Biochemist: The target is a prefoldin subunit family protein from Giardia: MALISFLSLLVKNLMANTSNVQPSDVPAQQLDVGTLPNEALEAIYKQVVLELDTLSKTLPLIQGAINERIAAIEAIKKFQSIKPDDEVLVPLTLSSYVKGNVPDTSKVMVTLGGGYTAEMSVSDAIEFENSRLQTRRAELGKVKNAMAIHNQTRTQIEDEVERRRTSAAAQKQ

The starting minibinder is: MSNEIVVAYAKIYPTKDGDLVLVLQPDESGKFMENLKKMLKALVEEGLITEEEAKRLIEEAEKNGEAKIEIPMSYLQVL

This is the structural model for those sequences.
């Protein structure tokens, strides 16, 4: 829902007698801007610019979530390199430390809420994080595709407005 | 003045989000609860945890003999 704008839904409904569910469909490429009155072009342009602004703000949030999942996977893998005999140190304050060891590098903990934790294998944890990555990358692709479509629509409208302005100037000689 | 305190001994586990869970356990000093309370008071004073979180951890330690905290991976130093 968040990746589908009102404009995208409106264009898809107008073209409902064809398959509009294909990812390669570009609704903006199917608009004939030359047939629209100036008022319609202006309304569509304003909406497209607003939606591009929203998408541009969404993109870094999705990229940040992707980066967090990558960092989590790398941290788990780095943790596996700690040997059982290694003593580790965790400074908690400027003057307080916890010493400890890693008794089992084959498991990670999952916080369940309410103070409860569970264990899962490292392989399951990495598989879980890779699945979340795949979901986030699909979301990123949808946002980038929507931005490409909207940019194309914006360019088509800008070119048509300039063509009309140039044609009007030529008539005035 | 350098007042470094080893608060506890911990079993350390990663989380699926790439953080650490420390299971804080009594060490041979016999001062686990005393040192835990000092550490938690310092963390509250530094604004790193709330008083409510500190109270929960103390209650957990009194009830179970151990307490679990979650911290970023960046805090870990291998000796």
């Amino acid at each position: 829902m968040a990746l589908i704008s009102f404009l995208s839904l409106l264009v898809k409904n107008l073209m409902a007698n064809t398959s509009n569910v294909q990812p390669s469909d570009v609704p903006a490429q199917q608009l004939d801007v030359g047939t629209l009155p100036n008022e319609a072009l202006e309304a569509i342009y304003k909406q497209v610019v607003l939606e591009l602004d929203t998408l541009s703000k969404t993109l870094p949030l999705i990229q940040g979530a992707i980066n967090e999942r990558i960092a989590a996977i790398e941290a788990i893998k780095k943790f596996q390199s700690i040997k059982p005999d290694d003593e580790v140190l965790v400074p908690l304050t400027l003057s307080s430390y916890v010493k400890g060891n890693v008794p089992d590098t084959s498991k990670v903990m999952v916080t369940l809420g309410g103070g409860y934790t569970a264990e899962m294998s490292v392989s399951d944890a990495i598989e879980f994080e890779n699945s979340r990555l795949q979901t986030r990358r699909a979301e990123l692709g949808k946002v980038k595709n929507a931005m490409a479509i909207h940019n194309q629509t914006r360019t088509q409208i800008e070119d048509e407005v300039e063509r009309r302005r140039t044609s009007a100037a030529a008539q005035k000689q | 003045m350098s007042n470094e305190i080893v608060v506890a001994y911990a079993k350390i586990y990663p989380t699926k989000d790439g953080d650490l869970v420390l299971v804080l356990q009594p060490d041979e000093s016999g001062k686990f609860m005393e040192n835990l309370k000092k550490m938690l008071k310092a963390l509250v004073e530094e604004g790193l945890i709330t008083e409510e979180e500190a109270k929960r951890l103390i209650e957990e330690a009194e009830k179970n003999g151990e307490a679990k905290i979650e911290i970023p991976m960046s805090y870990l130093q291998v000796l």

Structural biologist: The structures here are modeled, and every effect on binding is a prediction, not a measurement.

Biochemist: Is the design with binder mutations K16F and Q77I worth pursuing?

Structural biologist: Not for binding, which is predicted to be about the same. In the binder's loops, F16 removes a positive charge near target R132 and adds packing on target M120, A125 and E129, while I77 adds packing on target L89. The extra contact brings no clear benefit, so the start remains the incumbent.

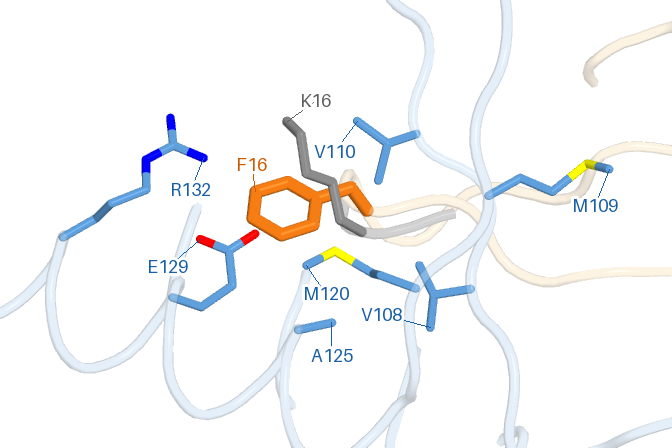
K16F near target V110, M120, E129 and R132, with the old side chain gray, the new one orange and target residues blue. Only one of the repeated predictions is pictured each time, with dashes for its possible hydrogen bonds; the text goes by what most predictions agree on, which may be fewer bonds.

Biochemist: Should A10S with D17V be considered a gain-of-binding design?

Structural biologist: No, it is predicted to lose binding. In the incumbent, A10 makes backbone hydrogen bonds with target K99 and N101, and D17 forms salt bridges with target R69 and R132. Valine cannot keep those bridges, but this design cannot be placed reliably, so the cause is uncertain.

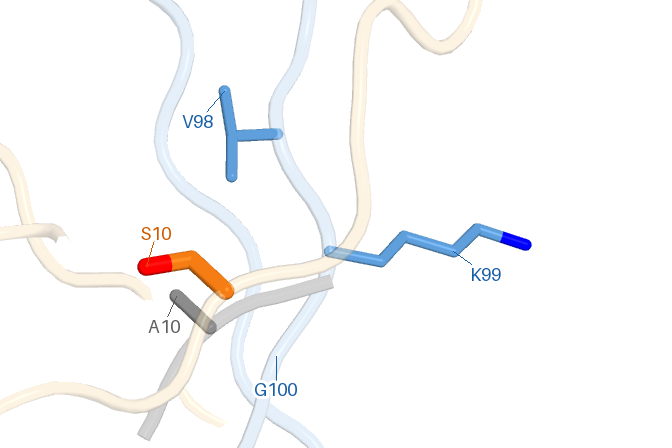
A10S beside target V98, K99 and G100.

Biochemist: Is Y13I with V78I a downgrade from the incumbent?

Structural biologist: No, essentially a lateral move in the predictions. Position 13, on the binder's first strand, keeps target M109 but loses P103. Near the binder's end, I78 keeps target I82 but loses D86 and V88. Those lost contacts appear dispensable.

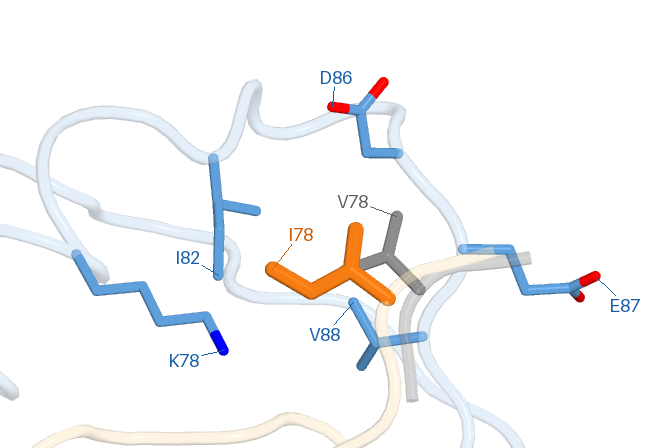
V78I near target I82, D86 and V88.

Biochemist: Is I12Q predicted to be the better binder?

Structural biologist: No, predicted worse. Binder I12 rests against target F79, V88 and G100 while its backbone pairs with target N101. The mutant has no dependable bound structure, but a polar amide probably suits this greasy patch poorly.

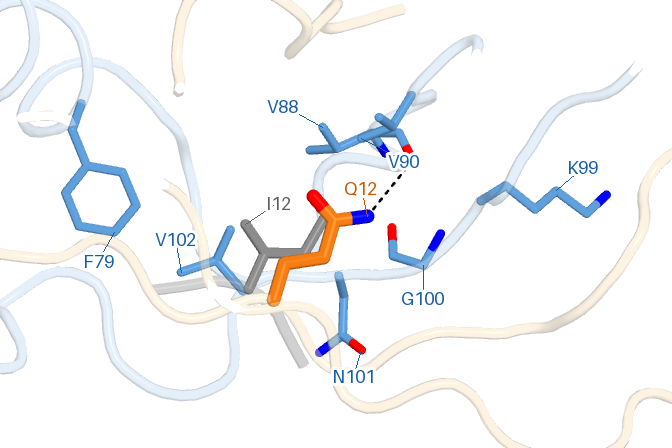
I12Q among target F79, V88, G100 and N101.

Biochemist: Is P14I with L48K likely to strengthen binding?

Structural biologist: Yes, that is the prediction, and it becomes the incumbent. On the first strand, I14 keeps proline's contacts with target F79 and V108 and also reaches A75 and I76 on a target helix. Binder loop residue 48, which only grazed target L92, now hydrogen-bonds to its backbone. Either mutation could be responsible.

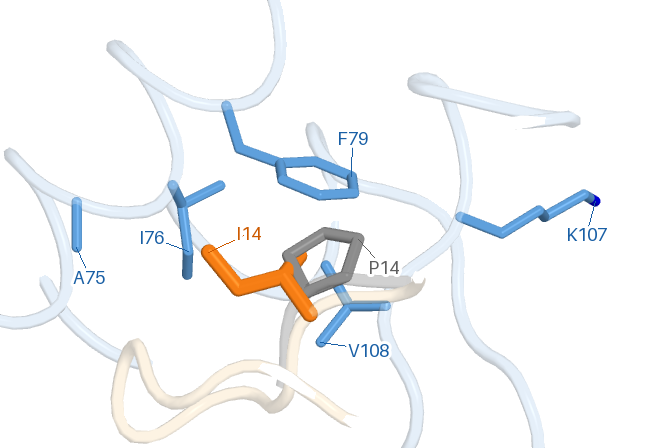
P14I beside target A75, I76, F79 and V108.

Biochemist: What happens to binding with I14V and V21L?

Structural biologist: It is expected to stay put. The shorter V14 loses target A75 but holds I76, F79 and V108, and L21, on the binder's second strand, meets target M109 as valine did. A smaller branched residue seems tolerable at 14. Neither mutation is kept from this design.

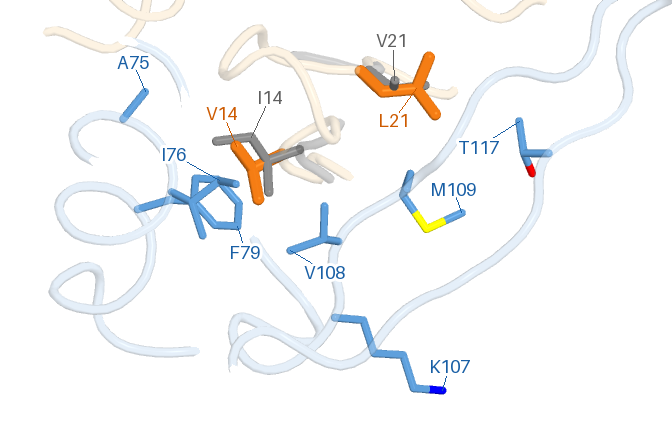
I14V and V21L with target A75, I76, F79, V108 and M109.

Biochemist: Is K16A worth pursuing?

Structural biologist: Not for binding; the prediction is essentially unchanged. Alanine gives up packing on target V110 but preserves the backbone hydrogen bond to target M109. Together with the K16F design, this suggests that the side chain matters little here.

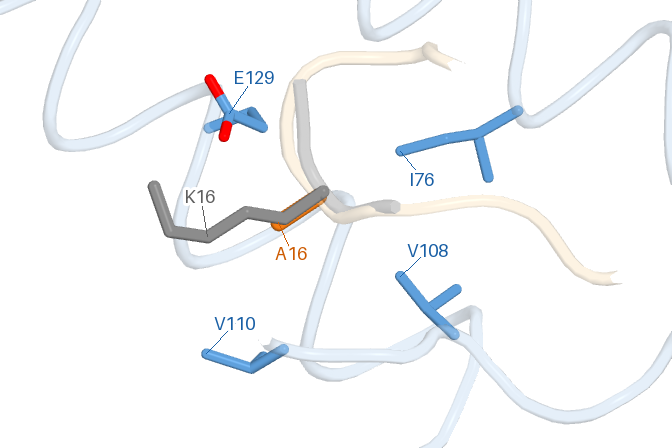
K16A near target V108, V110 and E129.

Biochemist: Does A10I with T15V count as a gain of binding?

Structural biologist: No, predicted binding falls sharply. Binder residue 10 loses its backbone bonds to target K99 and N101, and binder I5 and V7 lose theirs to target Y97. Binder residue 15 makes little contact either way. A bulky branch at 10 may disrupt strand pairing, though the two mutations are not separated.

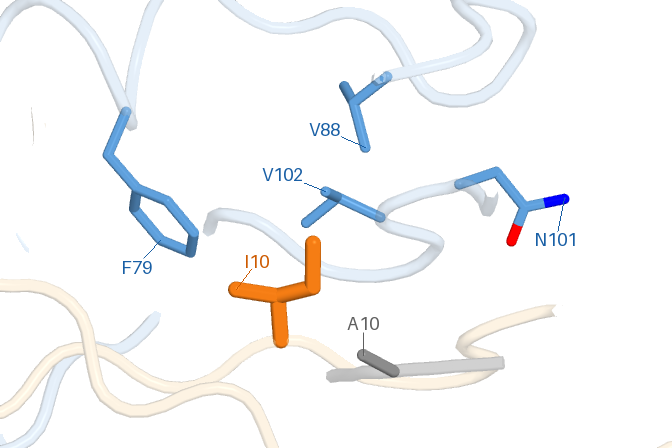
A10I near target V88, N101 and V102, with the old binder laid onto the new pose.

Biochemist: Should Y9K with I14P be considered a downgrade?

Structural biologist: Yes, a large predicted downgrade. K9 loses tyrosine's hydrogen bond to target E87 and its packing on target K99 and G100. P14 no longer reaches target A75 and I76. Both mutations thin the packing along the binder's first strand, and both may contribute.

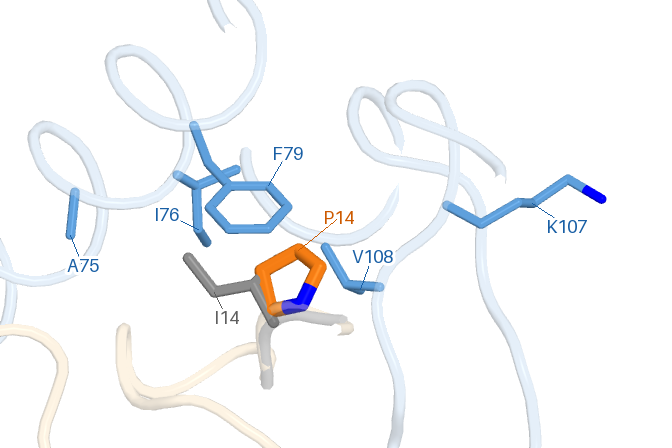
I14P beside target A75, I76, F79 and V108.

Biochemist: Is E4L with I5W predicted to bind better?

Structural biologist: No, predicted comparable. In the binder's opening loop, L4 trades a hydrogen bond to target Y97 for packing on target S95. W5 keeps its backbone bonds and adds contact with target S96. More hydrophobic surface here apparently offers little.

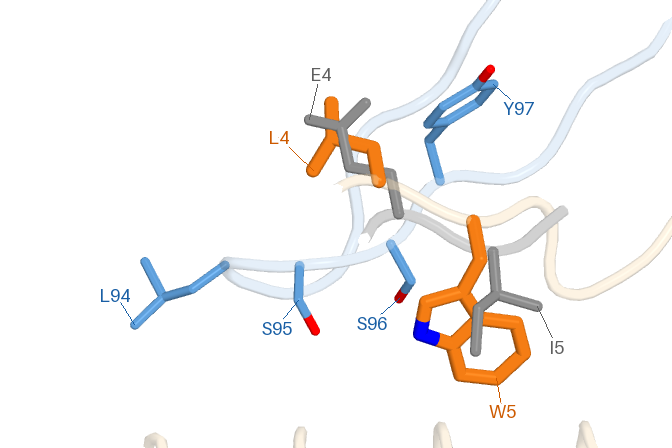
E4L and I5W alongside target S95, S96 and Y97.

Biochemist: Is Y13V with Q77I likely to strengthen binding?

Structural biologist: No, it is modeled as neutral. V13 keeps target M109 and loses P103, while I77 adds packing on target L89 and retains its backbone bond there. Both binder positions again look tolerant.

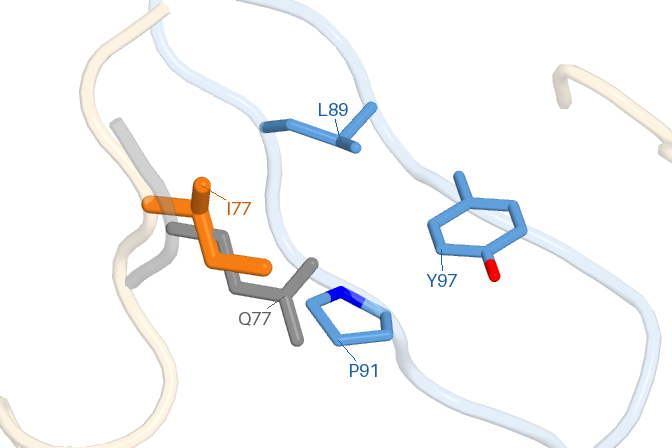
Q77I near target L89, P91 and Y97.

Biochemist: What happens to binding with V7T and L76F?

Structural biologist: It is predicted to hold steady. T7 loses its backbone bond to target Y97, but neighboring binder V6 gains one, which may compensate. F76 has no lasting contact, whereas leucine leaned on target V88. The incumbent still carries only P14I and L48K.

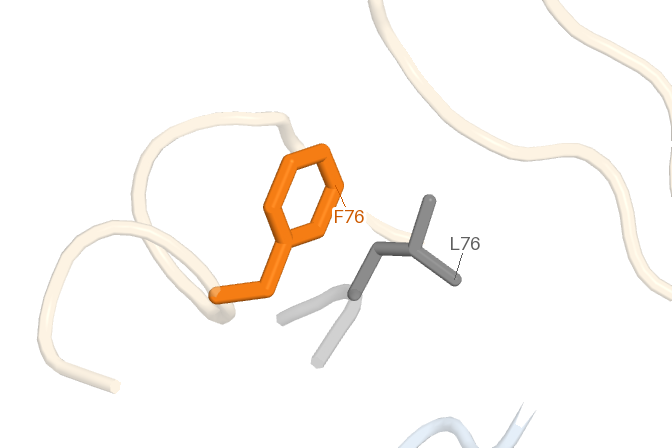
L76F, with the old binder laid onto the new pose and no target residue close enough to draw.

Biochemist: Is A10M with E46L worth pursuing?

Structural biologist: No, it is predicted to bind worse. M10 gains packing around target V90 and V98 but loses the backbone bond to target K99. On the binder's helix, L46 keeps target T93 but cannot make glutamate's hydrogen bond to the backbone of target L94. The new packing may not repay the lost bonds.

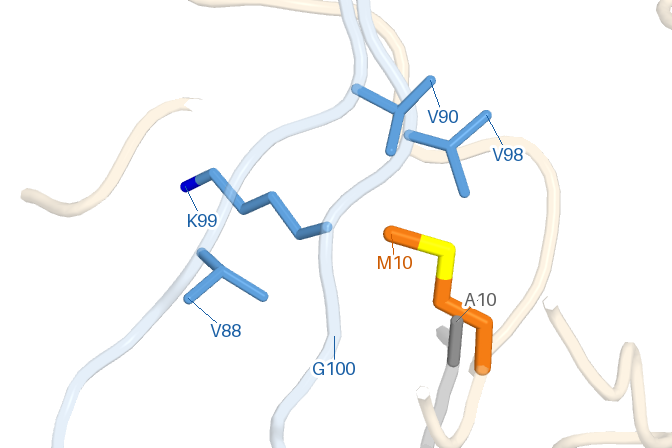
A10M among target V90, V98, K99 and G100.

Biochemist: Should I5H with V21L be considered a gain-of-binding design?

Structural biologist: Yes, it gains predicted binding and becomes the incumbent. Binder residue 5 now uses its side chain, instead of its backbone, to hydrogen-bond to the backbone of target S95, and still pairs with target Y97. L21 stays against target M109. V21L was neutral alongside I14V, which hints at H5 without isolating it.

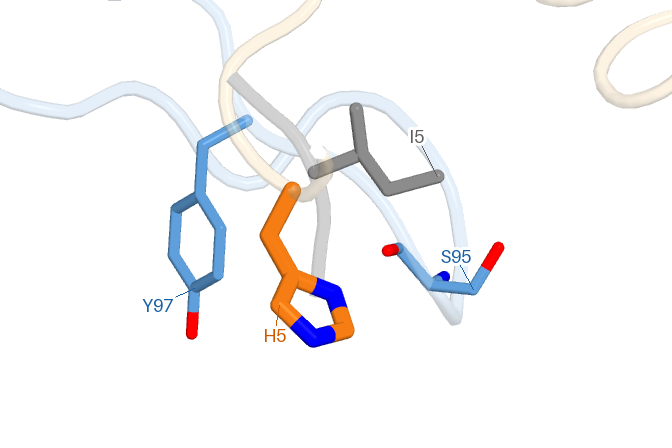
I5H beside target S95 and Y97.

Biochemist: Is I71V a downgrade from that incumbent?

Structural biologist: No, a predicted upgrade, and it is carried forward. On the binder's third strand, I71 sits against target L92, whereas the smaller valine only brushes target V90 and L92. The contacts do not explain the gain.

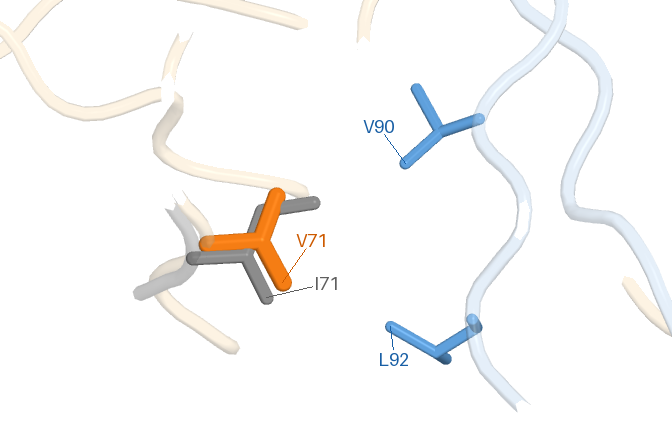
I71V near target V90 and L92.

Biochemist: Is I12H with T15W predicted to be the better binder?

Structural biologist: No, predicted far worse. W15 gains packing on target A72, A75, I76 and V108, where threonine made little contact. But H12 loses both the packing on target F79 and the backbone bond to target N101. As with I12Q, a polar residue at 12 is the likely problem, though tryptophan's bulk could contribute.

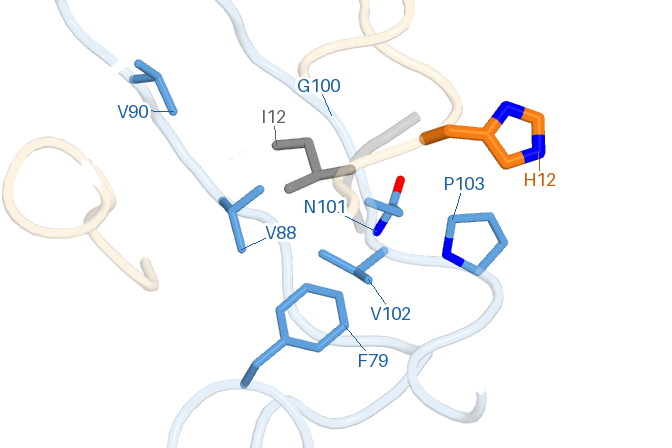
I12H near target F79, V88 and N101.

Biochemist: Is K11W with E70Q likely to strengthen binding?

Structural biologist: No, the expected effect is neutral. W11 keeps target P103 and adds N101, while Q70, on the binder's third strand, loses glutamate's hydrogen bond to target T111. The changes may cancel, or neither may matter much.

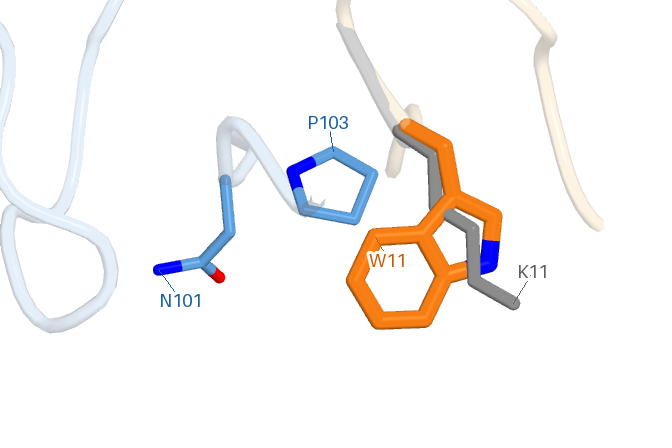
K11W beside target N101 and P103.

Biochemist: What happens to binding with L20V and M39R?

Structural biologist: It is predicted to go down. The shorter V20 no longer reaches target F79. On the binder's helix, R39 gives up methionine's packing on target L92 and only skims target T93, S95 and S96. Either lost hydrophobic contact could account for the decline.

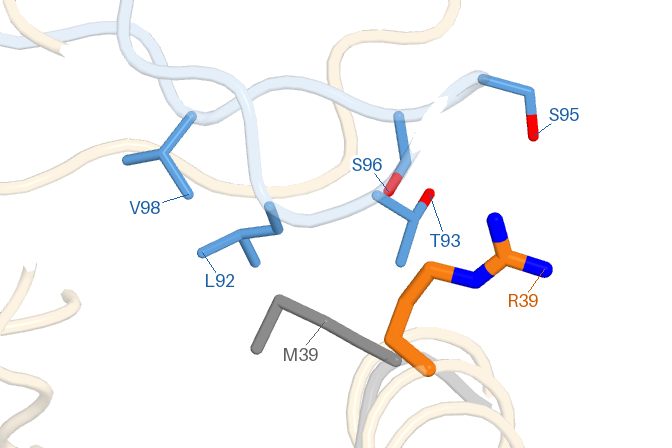
M39R near target L92, T93, S95 and S96.

Biochemist: Which design is best overall?

Structural biologist: The one carrying I5H, P14I, V21L, L48K and I71V. It has a confidently modeled interface and is predicted to bind far better than the start: MSNEHVVAYAKIYITKDGDLLLVLQPDESGKFMENLKKMLKALVEEGKITEEEAKRLIEEAEKNGEAKIEVPMSYLQVL

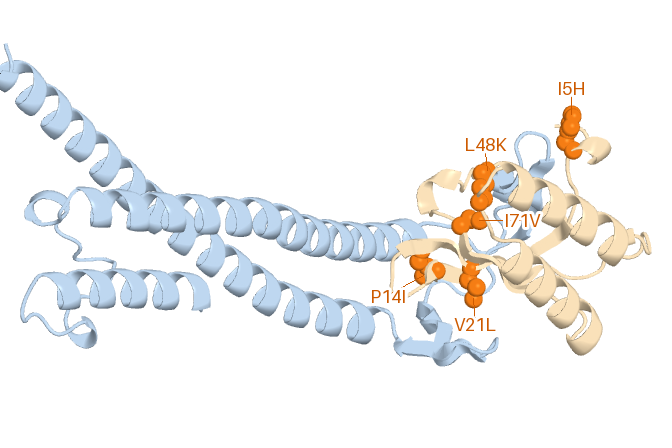
The final complex, with the target pale blue, the binder pale orange and side chains that differ from the start as orange spheres.

Biochemist: What does this target want from a binder?

Structural biologist: The predictions favor an extended stretch of binder whose backbone pairs with target Y97, K99, N101 and M109. Alanine suits binder position 10, probably because it leaves room for that pairing. Designs with serine, isoleucine or methionine there all fare worse, although each carries a second mutation.

They also favor aliphatic side chains around target F79: isoleucine at binder 12, isoleucine or perhaps valine at 14, and leucine at 20. Around target L92 to L94, the favored design combines hydrophobic packing from binder M39 with hydrogen bonds from binder E46 and K48 to the target's backbone. It keeps binder D17 opposite target R69, has histidine at 5 together with leucine at 21, and prefers valine to isoleucine at 71.

The predictions argue against polar residues at binder 12 and, less directly, against proline at 14, lysine at 9 and arginine at 39. Binder positions 11, 13, 16 and 77 appear tolerant, and extra packing at such sites brings no clear predicted gain.